# Designing a minibinder for a DUF4926 protein

The target is a DUF4926 domain-containing protein from the Rhizobium/Agrobacterium group.

Target sequence: MSYDYVRNRYGVEVTVNQLVQHTVTGRIGTIMPEHASAGHYVQVLFQGDKHMLPCHPQELETVNDL

Starting binder sequence: SVEDMSPGEIAAEYESKMELLAFYQQMHVAKKRSLKRNQRLLASGKASAKEQAEAKSNIRLNKEMIPGYPDDIAMTKAQIAELTQ

Backbone model:
């Protein structure tokens, strides 16, 4: 399963295509597939960006769109 | 490697690295500001129990991450320089 290490290491919910808010910047983005060389970071494609960025798992909060 | 990349691949990678550089620079500044703010909050003696716990958690994470940003920034700049030789 993608992000198994992150879930086990940090005890956080991480699912590809999940909507998240980055607590440091306040920006909204979507969790993207794990990057093999990114270690323990979560790849996030922020709204308005062309490229995903490595975010620390503890700085992401789930956003409910309901 | 760069010598195996088409011009289009180089342009895409350059854009990606420029966004990454800006992000690392933003994170470095934002976390240093957050660290100082939370340290002042704890020193004030006016934080609630909940505020103290949140501030301590944020300080711990920021102290862990802040020292890495100079290296991340330097590496990203070097990668950009390689793409623009």
């Amino acid at each position: 399963m993608s992000y198994d290490y992150v879930r086990n290491r940090y005890g956080v919910e991480v699912t590809v295509n999940q909507l998240v808010q980055h607590t440091v910047t306040g920006r909204i983005g979507t969790i993207m597939p794990e990057h093999a060389s990114a270690g323990h970071y979560v790849q996030v494609l922020f709204q308005g960006d062309k490229h995903m960025l490595p975010c620390h798992p503890q700085e992401l909060e789930t956003v409910n769109d309901l | 490697s760069v010598e195996d990349m088409s011009p289009g691949e180089i342009a895409a990678e350059y854009e990606s690295k420029m966004e990454l550089l800006a992000f690392y620079q933003q994170m470095h500044v934002a976390k240093k500001r957050s660290l100082k703010r939370n340290q002042r909050l704890l020193a004030s003696g006016k934080a609630s129990a909940k505020e103290q716990a949140e501030a301590k958690s944020n300080i711990r994470l920021n102290k862990e991450m802040i020292p890495g940003y100079p290296d991340d920034i330097a590496m990203t700049k070097a990668q950009i320089a390689e793409l623009t030789q």

Every structure and binding outcome described here is a computational prediction, not a measurement.

## 1. Lys31Gln, Pro67Asp and Gly68Val

The binder's Lys31, in helix 1, forms a salt bridge with target Glu59, while its Pro67 and Gly68, in helix 2, make no steady target contact. With Gln, Asp and Val in their places, the variant is a far poorer predicted binder, and the starting design remains the incumbent, the best so far. No reliable binding pose emerges. Losing the charge pair is a plausible but unisolated cause.

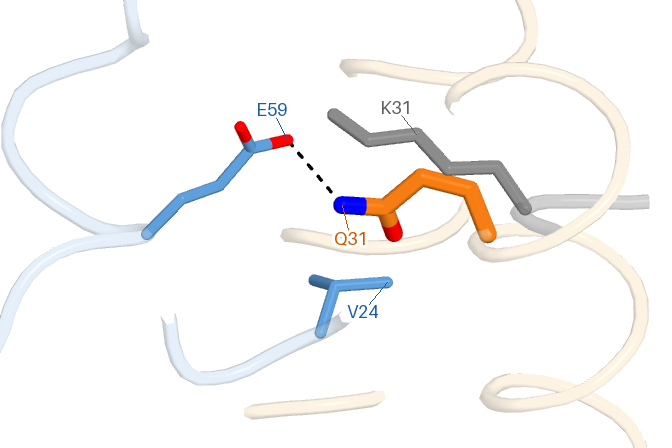
Lys31Gln near target Val24 and Glu59, with the old side chain gray, the new one orange and target residues blue. These views use one predicted model apiece and draw its polar contacts as dashes; a bond that most other predictions lack is treated as absent in the text.

## 2. Phe23Leu, Lys36Arg and Gly68Val

Binder Phe23, in helix 1, rests against target His22, Leu53 and Pro54. Binder Lys36 and Gly68 have no regular partner on the target. The modelled interaction gets much weaker, and the variant is dropped. Its placement is uncertain, perhaps because leucine cannot cover the same surface as an aromatic ring.

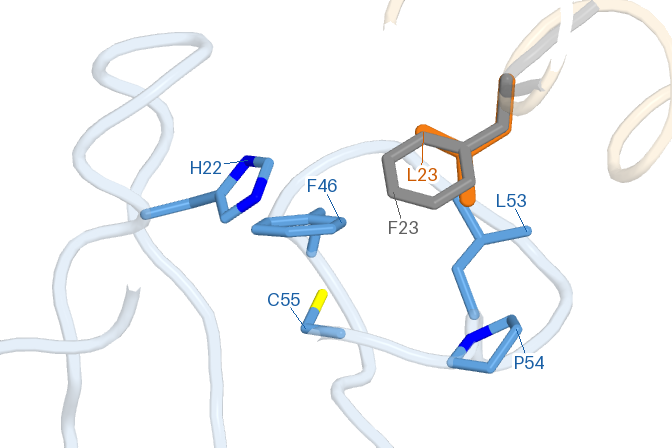
Phe23Leu laid onto the incumbent's pose, near target His22, Leu53 and Pro54.

## 3. Phe23Leu, Lys31Gln and Gly68Val

These replacements alter the binder's ring beside target Pro54, its charge opposite target Glu59 and its helix 2 glycine. Together they are expected to hurt greatly, leaving no dependable pose, and are discarded. Every variant so far shares Gly68Val, but each also changes a contact residue, so the valine cannot be singled out.

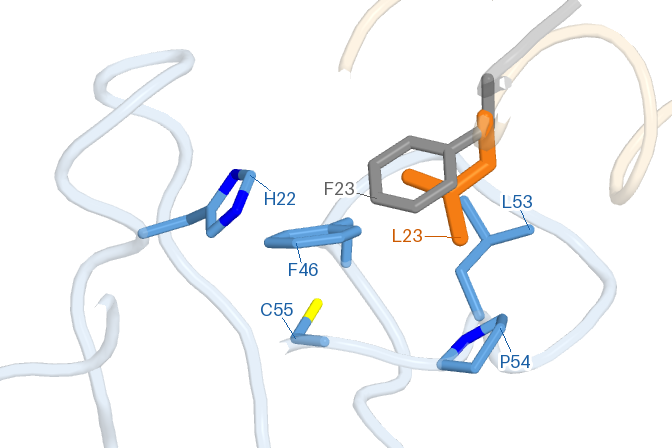
Phe23Leu superimposed on the incumbent's pose, with target His22, Phe46, Leu53, Pro54 and Cys55.

## 4. Ala12Leu, Phe23Leu and Met27Leu

Leucine replaces binder Ala12, which grazes target His51, binder Phe23, and binder Met27, which lies against target His22 and Val24. This variant is expected to be a much weaker binder and is set aside. It has no trustworthy pose, suggesting that hydrophobicity is insufficient without a matching shape.

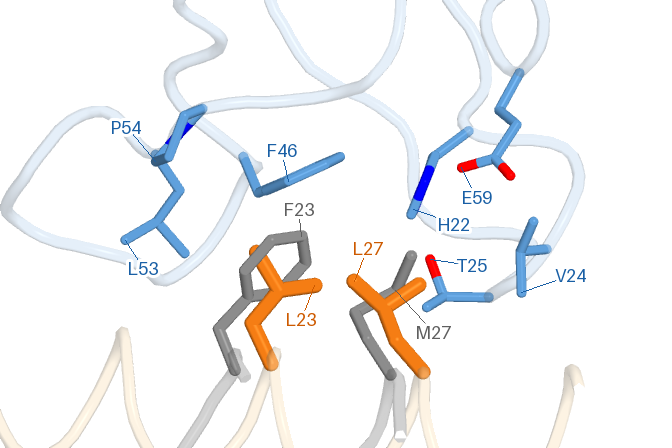
Phe23Leu and Met27Leu near target His22, Val24, Leu53 and Pro54.

## 5. Glu15Asp, Gln26Phe and Leu61Ala

Binder Glu15 forms a salt bridge with target Lys50, Gln26 brushes target Thr25, and Leu61 sits against target His56 and Glu59. The replacements are expected to reduce affinity sharply, so the incumbent stays.

The shorter Asp15 hydrogen-bonds to target His51 instead, and Ala61 only skims target Gln58. Phe26 gains contact with target Thr25, and binder Glu64 pairs with target Arg9, but Glu19 loses its hydrogen bond to the target's His51 backbone and Leu20 leaves target Leu53. The losses apparently outweigh the gains.

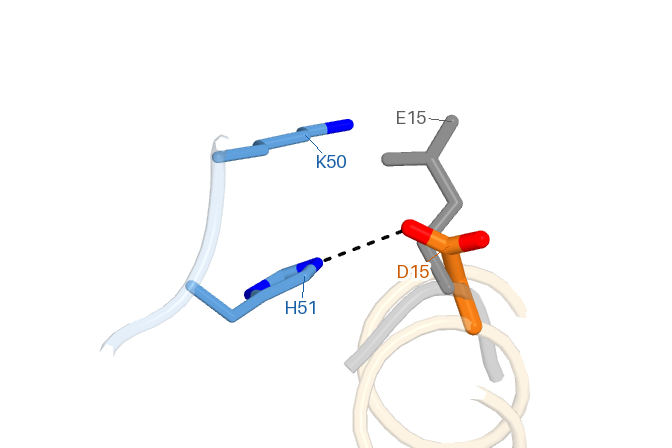
Glu15Asp beside target Lys50 and His51.

## 6. Glu19Val, Phe23Ile and Tyr24Ala

Binder Glu19 lies against target His51 and hydrogen-bonds to its backbone, close to the like charge of target Asp49. Binder Phe23 and Tyr24 both meet target Pro54. The result is a far poorer predicted binder and is not kept. No pose is convincing, so any relief of charge repulsion probably fails to repay the missing rings and polar group.

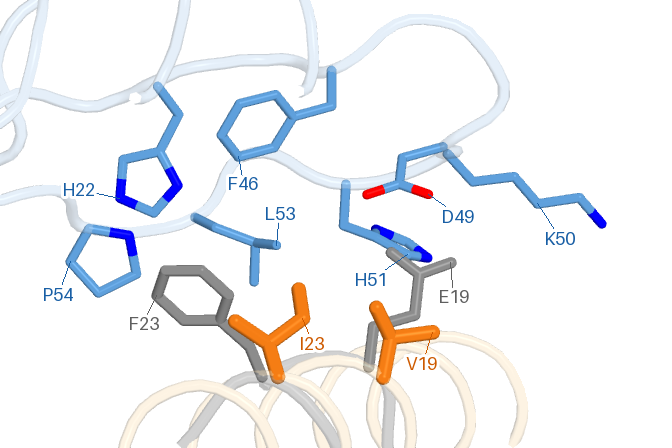
Phe23Ile and Glu19Val laid onto the incumbent's pose, near target His22, Asp49, His51 and Pro54.

## 7. Lys31Gln

Only the binder lysine paired with target Glu59 changes. The modelled interaction becomes far weaker, with no settled pose, and lysine stays. Glutamine can donate hydrogen bonds but is shorter and neutral, which suggests that charge and reach matter here.

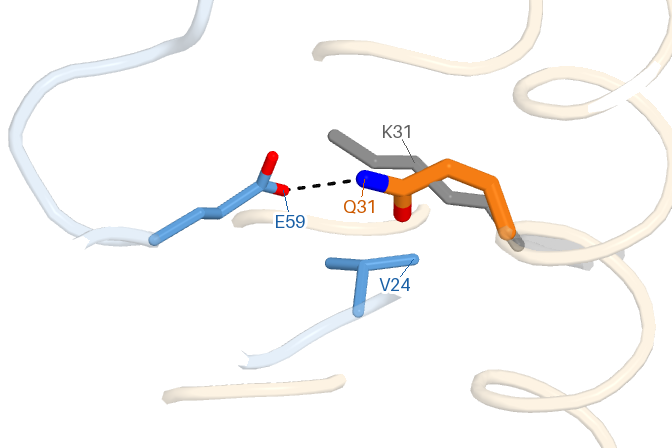
Lys31Gln with target Val24 and Glu59.

## 8. Ser16Asp, Phe23Ser and Leu61Gln

Binder Ser16 touches target His51, Phe23 covers the patch around target Pro54, and Leu61 meets target His56 and Glu59. These replacements are expected to hurt severely and are dropped. The binder cannot be placed reliably, plausibly because both helices trade hydrophobic contacts for polar groups that are costly to bury.

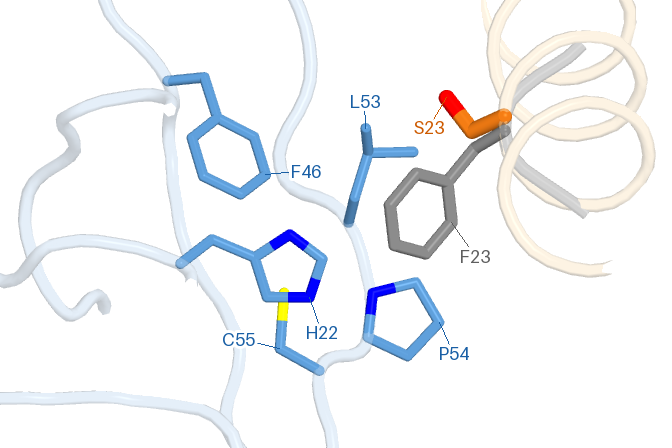
Phe23Ser laid onto the incumbent's pose, beside target His22, Leu53 and Pro54.

## 9. Ser16Asn, Leu20Phe and Gln26Val

In binder helix 1, Ser16 meets target His51, Leu20 rests on target Leu53 and Pro54, and Gln26 grazes target Thr25. The variant is a poorer predicted binder, and the incumbent holds.

Asn16 makes only glancing contacts, Phe20 lies against target His35 and Pro54, and Val26 has no steady partner. Binder Glu13 and Lys17 gain hydrogen bonds to target His35 and Ser37, respectively, but Glu19 loses its backbone hydrogen bond and Leu61 leaves target His56. The larger residues at 16 and 20 may shift the binder at the expense of existing contacts.

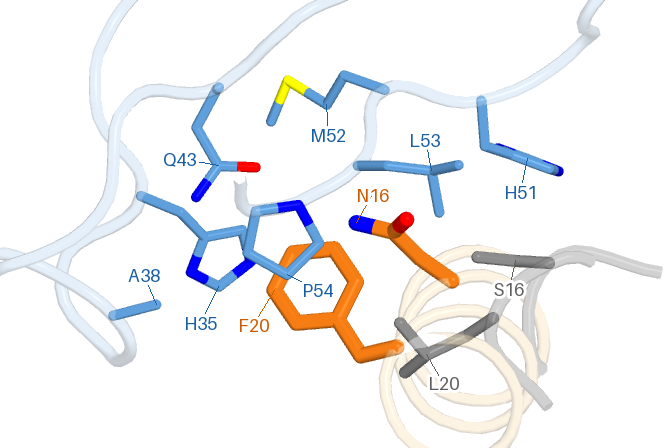
Leu20Phe and Ser16Asn near target His35, His51, Met52 and Pro54.

## 10. Pro67Asp

Binder Pro67 has no lasting contact with the target. With aspartate there, predicted binding is about unchanged, and proline is retained. Asp67 also lacks a partner. Elsewhere, binder Tyr24 reaches target Tyr41, Leu20 leaves target Leu53, and contacts around target His51 rearrange, with effects that seem to cancel.

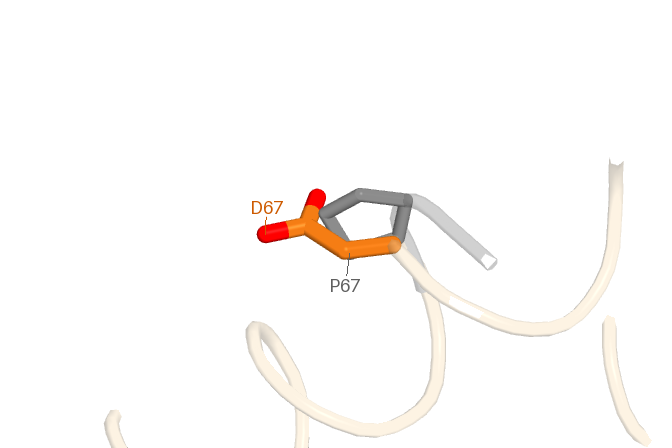
Pro67Asp, with the old binder laid onto the new pose and no target residue near enough to draw.

## 11. Phe23Leu

The binder's ring against target His22, Leu53 and Pro54 is now replaced alone. This is expected to reduce affinity greatly, so phenylalanine stays. No reliable pose remains. Variants with leucine, isoleucine or serine here all fare badly, consistent with a patch that needs a broad, flat side chain.

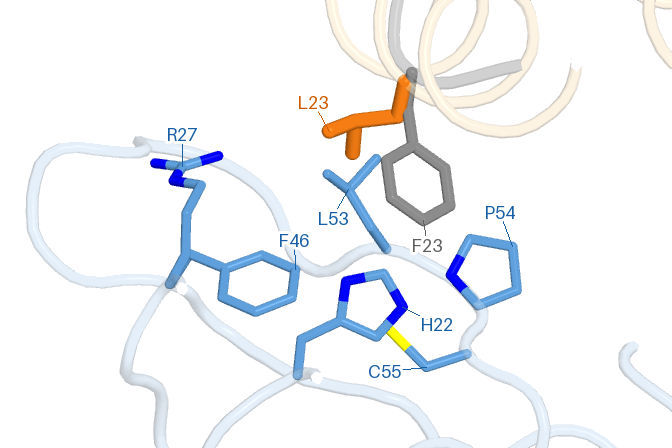
Phe23Leu laid onto the incumbent's pose, among target His22, Arg27, Phe46, Leu53 and Pro54.

## 12. Ala11Glu, Glu19Asp and Leu61Ile

Binder Ala11 has no steady target contact, Glu19 engages target His51 near target Asp49, and Leu61 touches target His56 and Glu59. This variant is a far better predicted binder and becomes the incumbent, carrying all three replacements forward.

Asp19 hydrogen-bonds to target His51 and is no longer close to Asp49. Ile61 keeps leucine's partners and adds target Gln58, while Glu11 finds none. Binder Arg60 and Glu64 gain hydrogen bonds to target Gln58 and Tyr10, respectively, although Leu20 leaves target Leu53. Less repulsion and a better-seated helix 2 are likely explanations, but no single replacement can take the credit.

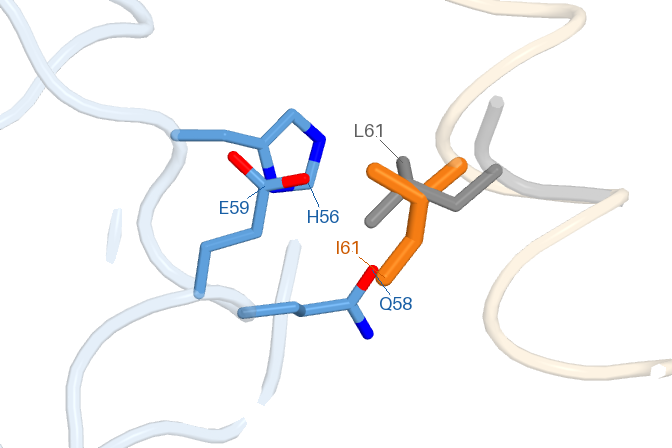
Leu61Ile beside target His56, Gln58 and Glu59.

## 13. Lys31Gln

In the new incumbent, Lys31 still forms its salt bridge with target Glu59. The glutamine variant is expected to be a much weaker binder and is rejected. This time a pose persists, with Gln31 hydrogen-bonded to Glu59. However, binder Arg60 and Glu64 lose their new hydrogen bonds, and Ile61 leaves target His56. The salt bridge may therefore help position helix 2 as well.

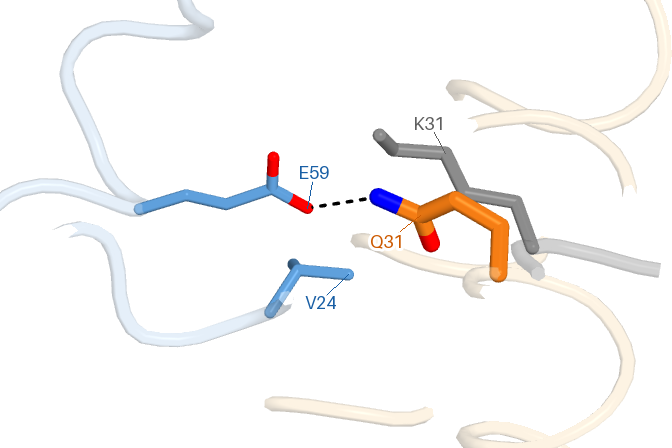
Lys31Gln next to target Val24 and Glu59.

## 14. Gly68Val

Binder Gly68, in helix 2, has no consistent target contact. With valine, the modelled interaction gets stronger, and this variant becomes the incumbent. Val68 brushes target Tyr41, and binder Tyr24 now rests against that residue too. Valine may add a little hydrophobic surface or restrain a flexible backbone. Its earlier appearances alongside Phe23Leu or Lys31Gln show how combinations can obscure a replacement's worth, although the background has also changed.

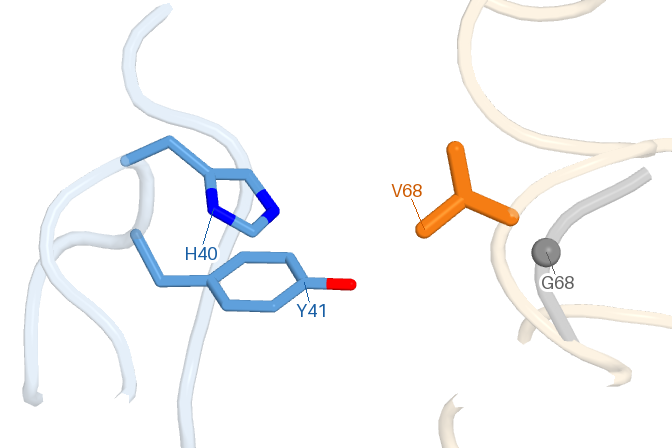
Gly68Val near target His40 and Tyr41.

## 15. Ser16Asp

The binder's small, neutral Ser16 sits against target His51. Aspartate is expected to hurt greatly, so serine stays. With no dependable pose, contacts cannot explain why. Asparagine here also belongs to a poorer variant, hinting at limited room, and the negative charge may add a penalty.

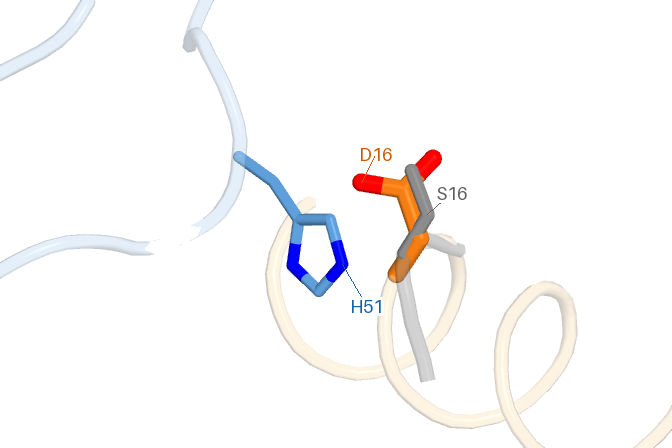
Ser16Asp beside target His51.

## 16. Met27Phe

Binder Met27 nestles against target His22 and Val24. The phenylalanine variant is a far poorer predicted binder, has no clear placement and is discarded. Methionine's flexible, unbranched chain probably fits where a rigid ring cannot, a reading compatible with the earlier variant containing Met27Leu.

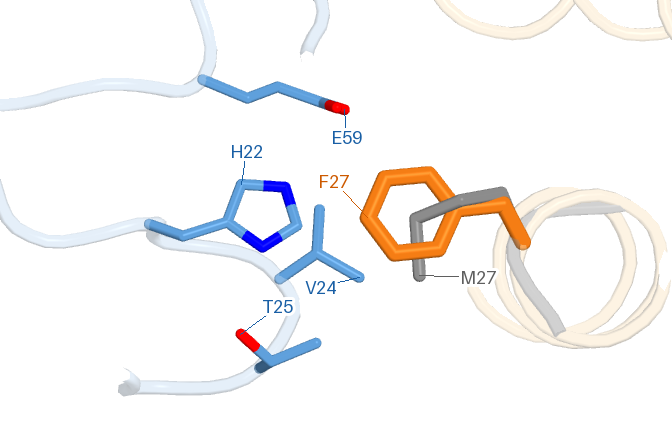
Met27Phe laid onto the incumbent's pose, near target His22, Val24, Thr25 and Glu59.

## 17. Arg60Gly

Binder Arg60 hydrogen-bonds to target Gln58. Removing its side chain leaves predicted binding about the same, and the incumbent keeps arginine. Gly60 makes no steady contact, so the bond seems to contribute little, perhaps because water can substitute for it.

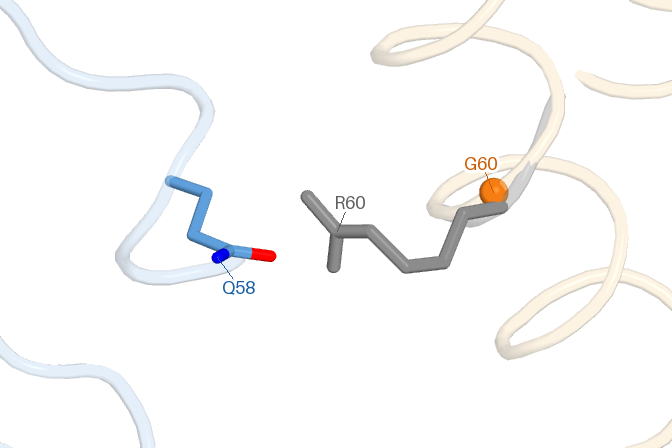
Arg60Gly beside target Gln58.

## What this target wants from a binder

The best design overall is variant 14, which carries Ala11Glu, Glu19Asp, Leu61Ile and Gly68Val. It is expected to be a far stronger binder than the starting design, and its interface is predicted with confidence.

Final binder sequence: SVEDMSPGEIEAEYESKMDLLAFYQQMHVAKKRSLKRNQRLLASGKASAKEQAEAKSNIRINKEMIPVYPDDIAMTKAQIAELTQ

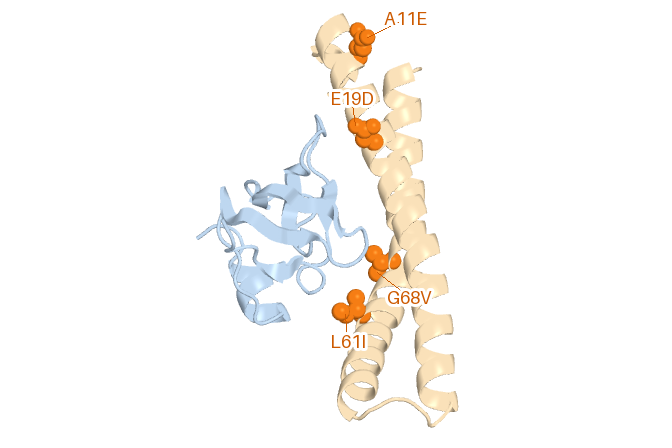
The final complex, with the target pale blue, the binder pale orange and side chains that differ from the start as orange spheres.

On binder helix 1, the predictions favor aromatic Phe23 against target His22, Leu53 and Pro54, flexible Met27 against target His22 and Val24, positive Lys31 opposite target Glu59, and small, neutral Ser16 beside target His51. Single replacements support each of these preferences. Binder Leu20 and Tyr24 extend the cover over target Pro54, and Glu15 pairs with target Lys50, though none is tested alone.

The predictions also favor a short acid at binder position 19, bonded to target His51, and isoleucine at 61, against target His56, Gln58 and Glu59, as a set with Glu11. Valine at 68 is expected to help near target Tyr41, which binder Tyr24, Met65 and Asp72 also contact. Binder Glu64 links helix 2 to target Arg9, Tyr10 and His56, whereas Arg60 appears dispensable.

The models argue against removing the ring at binder position 23, neutralizing 31, or introducing a ring at 27 or an acid at 16. They also caution against gaining new contacts at the cost of established ones.